The target is the putative glutamine amidotransferase MTH_191 from Methanothermobacter thermautotrophicus.

Target sequence: CGIAGVVYKDGKLHSVGADMTRMLHALQHRGPDSAGFAIYGGLGLEENDYLLNIEVKDKPGLLDMVKETVELVSPIGSDEVIPSVENHIIYRCRITLESFSQLKPLIMDIDSIDDVIVLNGSHSFEMIKDVGSVLEIADRYDTWSKKGTHAIGHTRFSTESIVDRYHAHPFQSYIIPDITVVHNGQITNYWKIREPLERKGHIFETNNDTECIVHYVADKLASGYSLEEALEQSVKDMDGPFSYIVGTPQGVGIAKDQLGLRPGVMAENDEVFAVASEEVSLREVMDTSEVEQISPGEVRVYEI

Starting nanobody (VHH) sequence, numbered sequentially along the chain: EVQLVESGGGLVQPGGSLRLSCAASGFTFSDYVMGWYRQAPGKGRELVAGISTGGNTDYADSVKGRFTISRDNAKNTLYLQMNSLRPEDTAVYYCVARIWTHGATSQYWGQGTLVTVSS

Predicted complex (target, then binder):
């Protein structure tokens, strides 16, 4: 498994989709099974608009049911259909909501339709996640052309449990707008972290420990922590060997467990900050004459 | 113009109690996550307590069980009830308001109120 992040310091649109594609491809060694992207800053949506990203089985009438469900809440703006593997399509549509609080309930209503899974809904970033190699996914969704200010990503070599679009990284929480996490490693006290979050009303869709991380970070932000403080507290509360990158509309944050057993490197020049599991990935987006190792227990936040 | 004005600080003996208030104006108070930070002499600022828009609370380990954060959205006021005060609680206490939006996080700080715990 590998994780990567890139941030352009000037806050302008750059080819971060191409950057992340090259960074993730450099991290794939053998037998790829999934990859995922969160690409921030390029959607250009109006203030109350959101992009829904929906996996729909490719069968007659089902997409119409999805559209009807959406239209109970919002007219559909622009939309598109992307053919995918395993007899599915990815349906993406722009919607308008009166408030952010309407988003998760709508997602849950759409999810109640058999053979339909909402992958995400967002305002400031585009989520792309699927099964297959990085290059296959990049061609399918044209990640090469995607622009933004920053991006995070994940690639996985499966020897583990379920491999499908829904369990691929990034994971997202809806308590705070547009927070995503990619993760390498294992949270060994997962259930101890999850139980208090569920009592506070966080809804877990999977048993994946990365979902636990994104809900934890969002919960701390919603309770008054800064991003840096939330990440610092996570290093204290979470057990196991882990590294994760959080994406927000303002930038990225990085955290590494106190034992520091997972590799991780970062580098910065006048234009770009980058982080990756391996140095070869960093070299895809900058001259790496000065590369820093991420230290045990280290937290780093870069905001535009 | 956004304003956060803290009050209720002062000198108190160890084991005593104080109640801090933060009067807010210039924004829709109920939309903001609110918190208390403190800064002891020669140290950095640290989070003391936070309260979400829905009323969920979180506390620093050093104050759990002794301090209670609360908010009154009708009065646009944030409170911190401080019980069983210790000399190490001596600090300037700041009120903070934060809101997360799709494009940015905005935050505002008060000027602070001094709490001194001394015999």
């Amino acid at each position: 498994c590998g994780i990567a992040g890139v941030v352009y310091k000037d806050g302008k649109l750059h080819s971060v989709g191409a950057d992340m594609t090259r960074m993730l491809h450099a991290l794939q060694h053998r037998g790829p099974d999934s990859a995922g992207f969160a690409i921030y800053g390029g959607l250009g949506l109006e203030e109350n608009d959101y992009l829904l990203n929906i996996e729909v089985k490719d069968k007659p009438g089902l997409l119409d049911m999805v559209k009807e469900t959406v239209e109970l809440v919002s007219p559909i703006g622009s939309d598109e259909v992307i053919p995918s593997v395993e007899n599915h399509i990815i349906y993406r549509c722009r919607i308008t909501l009166e408030s952010f609080s309407q988003l998760k309930p709508l997602i849950m209503d759409i999810d109640s339709i058999d053979d339909v899974i909402v992958l995400n809904g967002s305002h400031s970033f585009e989520m792309i996640k699927d099964v297959g190699s990085v290059l296959e996914i990049a061609d399918r969704y044209d990640t090469w052309s995607k622009k933004g200010t920053h991006a995070i990503g994940h690639t996985r070599f499966s020897t583990e449990s379920i491999v499908d679009r829904y369990h691929a990284h990034p994971f997202q929480s809806y308590i705070i707008p547009d927070i995503t996490v990619v993760h390498n490693g294992q949270i060994t006290n997962y259930w101890k972290i999850r139980e208090p979050l569920e009592r506070k009303g966080h809804i877990f869709e999977t048993n994946n420990d990365t979902e636990c991380i994104v809900h934890y970070v969002a919960d701390k932000l919603a309770s008054g922590y800064s991003l840096e403080e939330a990440l610092e507290q996570s290093v204290k509360d979470m057990d196991g060997p882990f590294s994760y990158i959080v994406g927000t509309p303002q930038g990225v944050g990085i955290a590494k467990d106190q034992l520091g057993l997972r590799p991780g490197v970062m580098a910065e020049n006048d234009e770009v900050f980058a982080v990756a599991s391996e140095e070869v990935s960093l070299r895809e987006v900058m001259d790496t004459s000065e590369v820093e190792q991420i230290s045990p227990g280290e937290v780093r936040v870069y905001e535009i | 113009e956004v304003q956060l004005v803290e009050s209720g600080g002062g000198l108190v003996q160890p084991g005593g109690s104080l109640r801090l208030s933060c009067a807010a104006s210039g924004f829709t108070f109920s939309d903001y996550v609110m918190g208390w930070y403190r800064q002891a002499p020669g140290k950095g600022r640290e989070l003391v307590a936070g309260i979400s828009t829905g009323g969920n609370t979180d506390y620093a380990d050093s104050v759990k069980g002794r301090f209670t954060i609360s908010r009154d959205n009708a009065k646009n006021t944030l409170y911190l009830q401080m019980n069983s005060l210790r000399p190490e609680d001596t600090a300037v206490y700041y009120c903070v308001a934060r809101i997360w939006t799709h494009g940015a996080t905005s935050q505002y700080w008060g000027q602070g109120t001094l709490v001194t715990v001394s015999s």

All structures and effects on binding described here are predicted by computation, and none comes from an experiment.

## Step 1: D58I

The CDR2 substitution D58I is expected to reduce affinity sharply relative to the starting design, which remains the template for further substitutions. Binder D58 forms a salt bridge with target K220 and rests against Y225, although it also lies near the like charge of target D219. With isoleucine, the binder cannot be placed reliably on the target. The salt bridge probably matters more than any relief from repulsion.

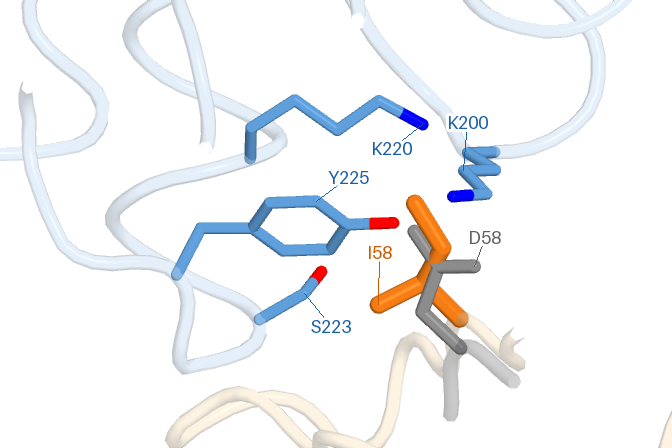
Close-up of D58I, with the old side chain in gray, the new one in orange, and target K200, K220, S223 and Y225 in blue. In every panel, a dashed line is a polar contact in that particular model; some don't hold up in repeat predictions, and the text doesn't count them.

## Step 2: A104G

In CDR3, A104G is expected to enhance affinity, and this variant becomes the template. Alanine and glycine both only graze target Q250, so direct contacts do not explain the gain. Glycine tolerates backbone angles that are unfavorable for alanine, which may help the loop settle against the target.

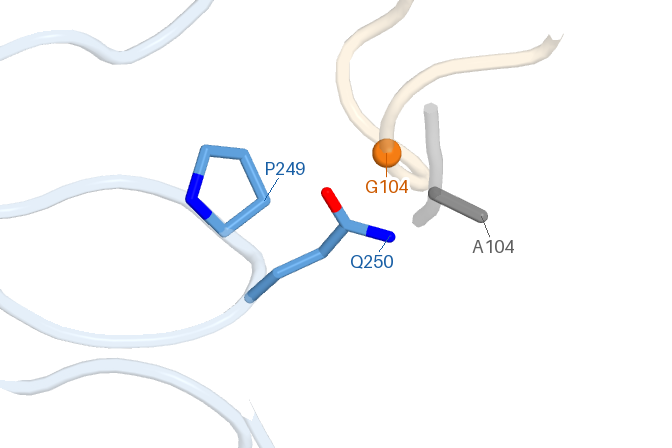
A104G, shown with target P249 and Q250.

## Step 3: R98H

For R98H in CDR3, a large reduction in affinity is expected, and arginine is retained. Binder R98 donates a hydrogen bond to the backbone of target G224, whereas the histidine variant has no dependable binding geometry. Histidine is shorter and mostly uncharged, so it is plausibly unable to reach and hold this target loop.

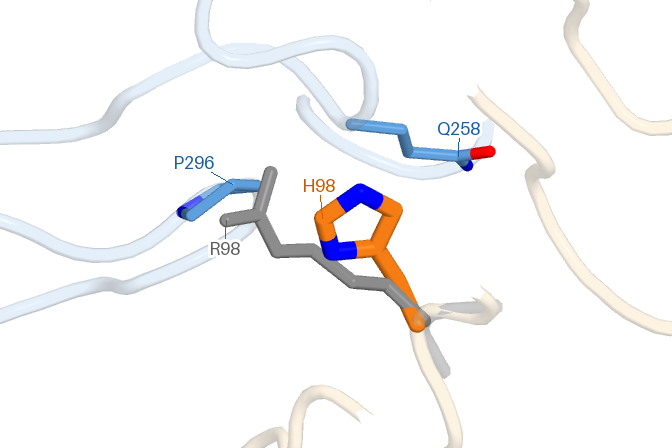
R98H, with the template binder superposed on the variant and target Q258 and P296 drawn.

## Step 4: G35S

G35S, in CDR1, is expected to enhance affinity and is carried forward alongside A104G. Glycine makes no persistent contact with the target, while serine comes just within reach of target G224. A small side chain may fill spare room beside this loop or steady the binder locally, but so light a contact is only a partial explanation.

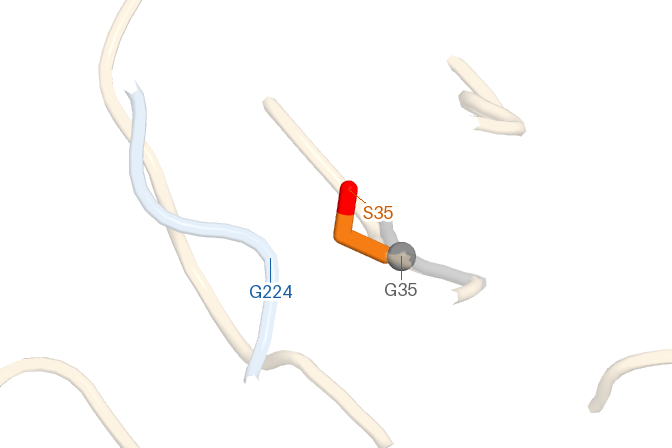
G35S, shown with target G224.

## Step 5: H102W

Introducing H102W into CDR3 is expected to reduce affinity, so the template is unchanged. Histidine hydrogen-bonds to target Y50 and sits among Y50, H123 and P177. Tryptophan keeps these neighbors, extends to target F100 and D178, and bonds through its backbone to Q250. However, the Y50 hydrogen bond disappears, as does one from binder W100 to the backbone of target L221. The broader contact apparently does not compensate for the disturbed polar interactions.

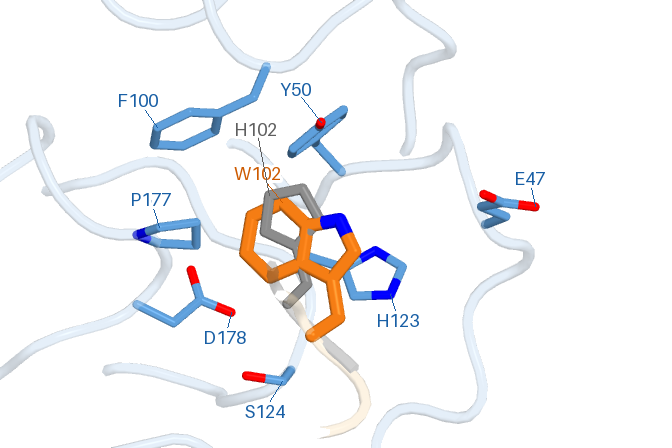
H102W, shown with target E47, Y50, F100, H123, S124, P177 and D178.

## Step 6: G50N

The CDR2 substitution G50N is expected to leave affinity about the same and is not adopted. Glycine only brushes target S223, whereas asparagine hydrogen-bonds to its backbone and lies against S223 and G224. Binder L47 gains contact with target E229, binder W100 bonds to the backbone of target P177, and binder D58 is no longer close to target D219. Meanwhile, binder V33 exchanges target A222 and S223 for G224. The gains and losses of this rearrangement seem to cancel.

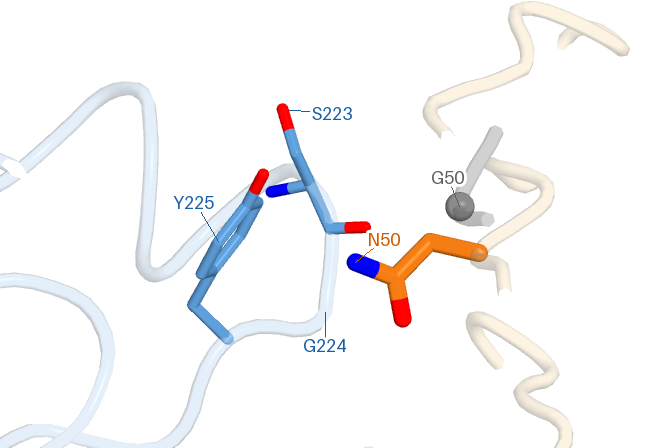
G50N, shown with target S223, G224 and Y225.

## Step 7: T105H

With T105H in CDR3, expected affinity is essentially unchanged, and the template stands. Threonine has only marginal contact with target Q250. Histidine lies against that glutamine and hydrogen-bonds to it through both backbone and side chain, and binder D58 loses its proximity to target D219. These benefits may be offset by the loss of hydrogen bonds between binder D58 and target Y225, and between binder H102 and target Y50.

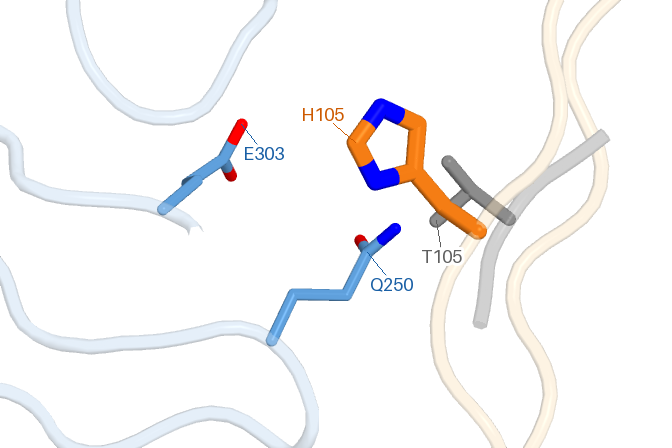
T105H, shown with target Q250 and E303.

## Step 8: T105Y

At the same position, T105Y is expected to enhance affinity, and it joins G35S+A104G in the template. Tyrosine replaces the marginal threonine contact with close packing and a backbone hydrogen bond to target Q250. Binder W100 loses its bond to the backbone of target L221, but the D58 and H102 bonds lost with T105H are spared. Both rings engage Q250, so the advantage of tyrosine may lie in doing so at less cost elsewhere.

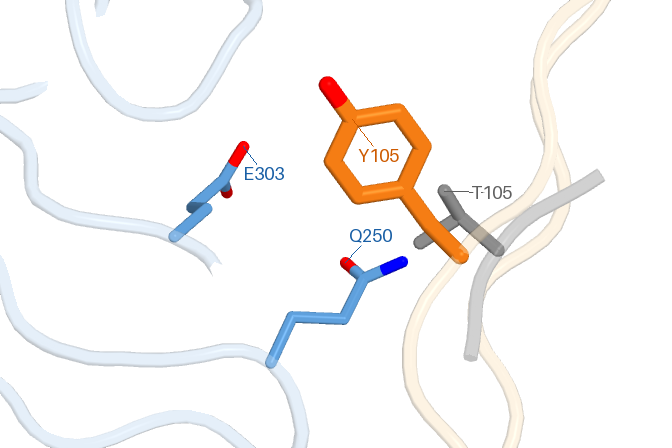
T105Y, shown with target Q250 and E303.

## Step 9: V33L

V33L lengthens a CDR1 side chain by one carbon and is expected to reduce affinity severely; the template keeps valine. Binder V33 fits against A222 and S223 at the end of a target helix. The leucine variant yields no trustworthy arrangement of the complex, so its contacts cannot be compared. The site probably needs the compact, branched shape of valine as well as its hydrophobicity.

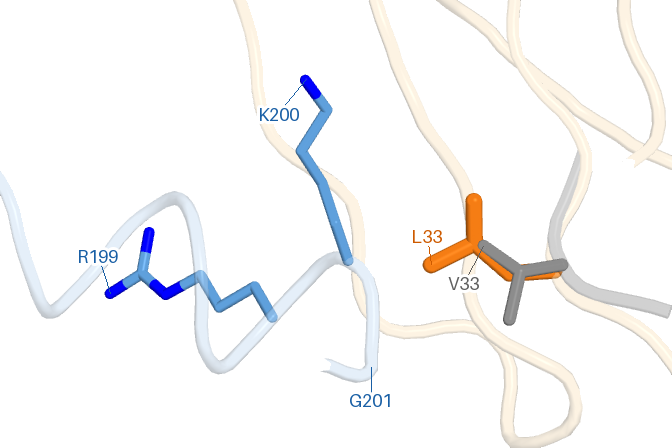
V33L, with the template binder superposed on the variant and target R199, K200 and G201 drawn.

## Step 10: G103A

G103A, in CDR3, has no appreciable effect on expected affinity and is not carried forward. Like glycine, alanine only skims target P249 and Q250. The loop appears to have room for a methyl group here, but the group finds no useful partner.

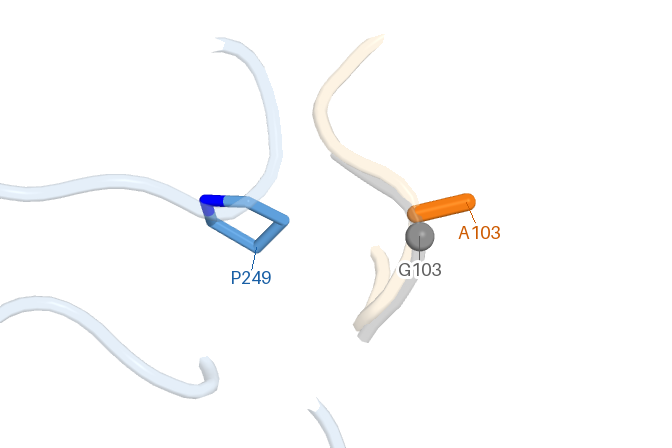
G103A, shown with target P249.

## Step 11: H102R

The substitution H102R is expected to reduce affinity, and histidine stays. In this template, H102 hydrogen-bonds to target Y50 and contacts Y50, F100, H123 and P177. Arginine forms a salt bridge with target E47 and hydrogen bonds to N48 and the E47 backbone, while binder W100 gains contact with target I179. The bond from the binder backbone to target S124 persists, but the Y50 bond and the F100 and P177 contacts are lost. A compact ring seems to suit this site better than a long charged chain, even one that finds an opposite charge.

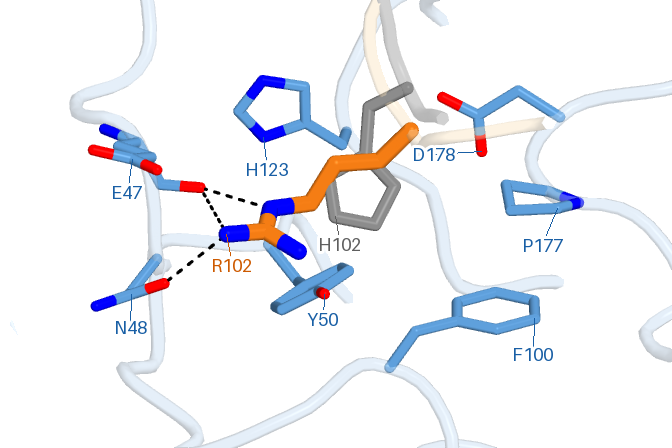
H102R, shown with target E47, N48, Y50, F100, H123, P177 and D178.

## Step 12: G103S

G103S is expected to enhance affinity slightly, making G35S+G103S+A104G+T105Y the template. Serine has the same faint contact with target P249 and Q250 as glycine, leaving the gain unexplained by contacts. Because alanine is neutral here, the hydroxyl group may be responsible, perhaps by suiting a partly solvated position.

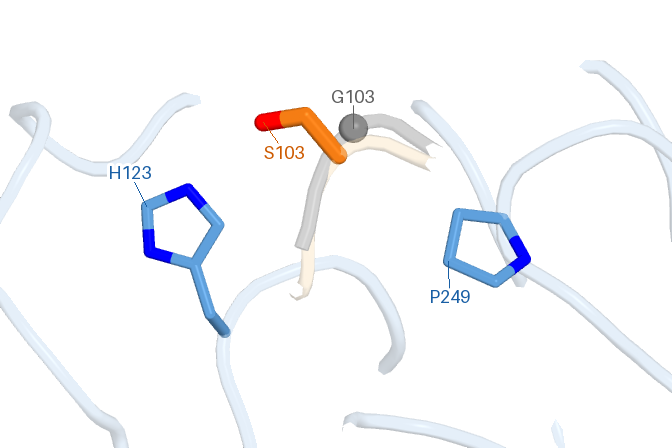
G103S, shown with target H123 and P249.

## Step 13: S52I

In CDR2, S52I is expected to reduce affinity greatly and is set aside. Serine lies at the fringe of target A222, whereas isoleucine presses against S223. Binder V33 then loses both A222 and S223, and binder D58 no longer rests against target Y225. Binder R98 gains a salt bridge with target E229 and packing with G224, and binder W100 reaches target I179, but these do not make up the deficit. The bulkier residue probably displaces its neighbors from the helix end.

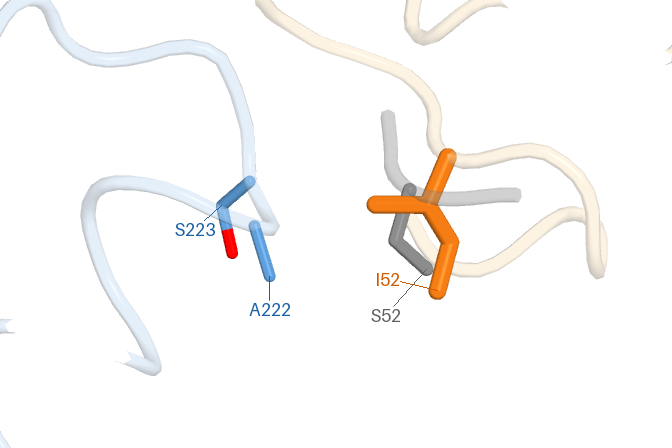
S52I, shown with target A222 and S223.

## Step 14: H102Y

For H102Y, reduced affinity is expected, leaving the template as it is. Histidine now hydrogen-bonds to target H123 and the E47 backbone, and lies against Y50 and H123. Tyrosine keeps only the H123 packing and the bond from its own backbone to target S124, although binder Y105 gains contact with target E303. As with tryptophan and arginine, a larger residue seems unable to reproduce the hydrogen-bonding geometry of histidine.

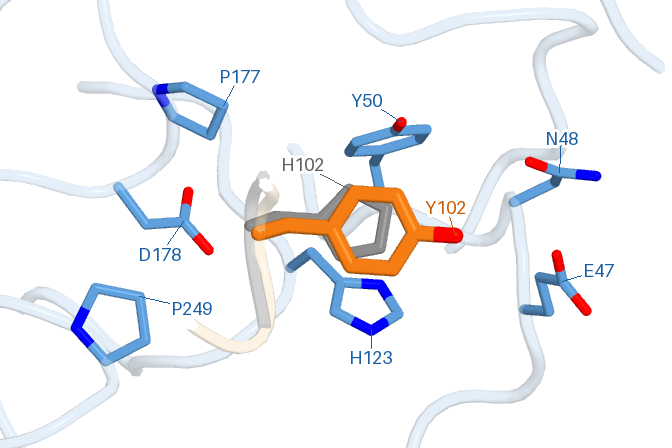
H102Y, shown with target E47, N48, Y50, H123, P177, D178 and P249.

## Step 15: G104F

Placing G104F in CDR3 is expected to reduce affinity, and glycine is kept. Glycine lightly contacts target P249 and Q250, while phenylalanine, despite its size, only grazes Q250. Binder Y105 loses its packing and hydrogen bond with Q250, and binder H102 its backbone bond to target S124. New interactions of binder S35, W100 and S103 with target G224, T248 and E47, respectively, do not compensate. Together with A104G, this suggests that a side chain here hinders the seating of the loop.

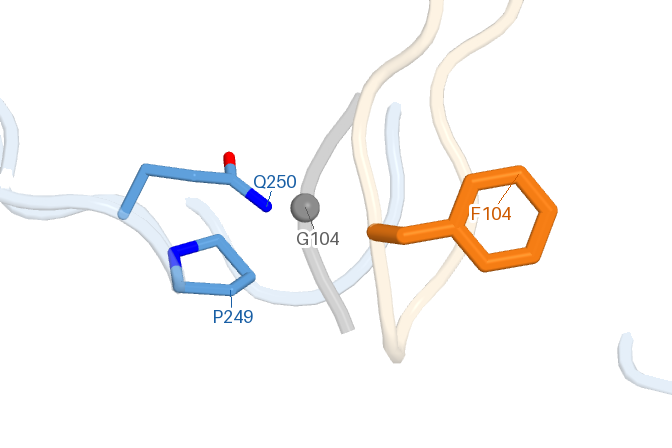
G104F, shown with target P249 and Q250.

## Final design and target preferences

The best design in the series is G35S+G103S+A104G+T105Y. Its interface is predicted with confidence, and the combined substitutions are expected to enhance affinity greatly over the starting design.

Final sequence: EVQLVESGGGLVQPGGSLRLSCAASGFTFSDYVMSWYRQAPGKGRELVAGISTGGNTDYADSVKGRFTISRDNAKNTLYLQMNSLRPEDTAVYYCVARIWTHSGYSQYWGQGTLVTVSS

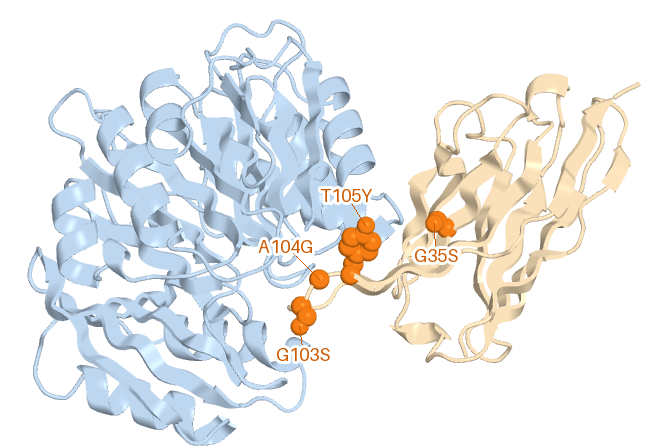
The whole final complex, with the target in pale blue, the binder in pale orange, and side chains that differ from the start as orange spheres.

The predictions favor a binder that holds the target segment from K220 to E229 with closely fitted side chains. These are a compact hydrophobic V33 against target A222 and S223, an acidic D58 paired with target K220 and Y225, and a long hydrogen-bond donor, R98, reaching the target G224 backbone. Binder Y37 at target E229, L47 at target Y225, and W100 at target I176 and L221 complete this surface, although no alternatives are tested at those positions.

In CDR3, the predictions favor histidine at 102, beside target E47, Y50, H123 and S124, and tyrosine at 105 against target Q250. Between them, glycine is preferred at 104 and serine slightly so at 103. Small polar serines also suit binder positions 35 and 52 in the other loops.

The predictions argue against extra bulk at binder positions 33, 52, 102 and 104, and against giving up the charged residues at 58 and 98. New contacts alone are a poor guide, and the favored substitutions are those that leave V33, D58, R98 and H102 seated on the target.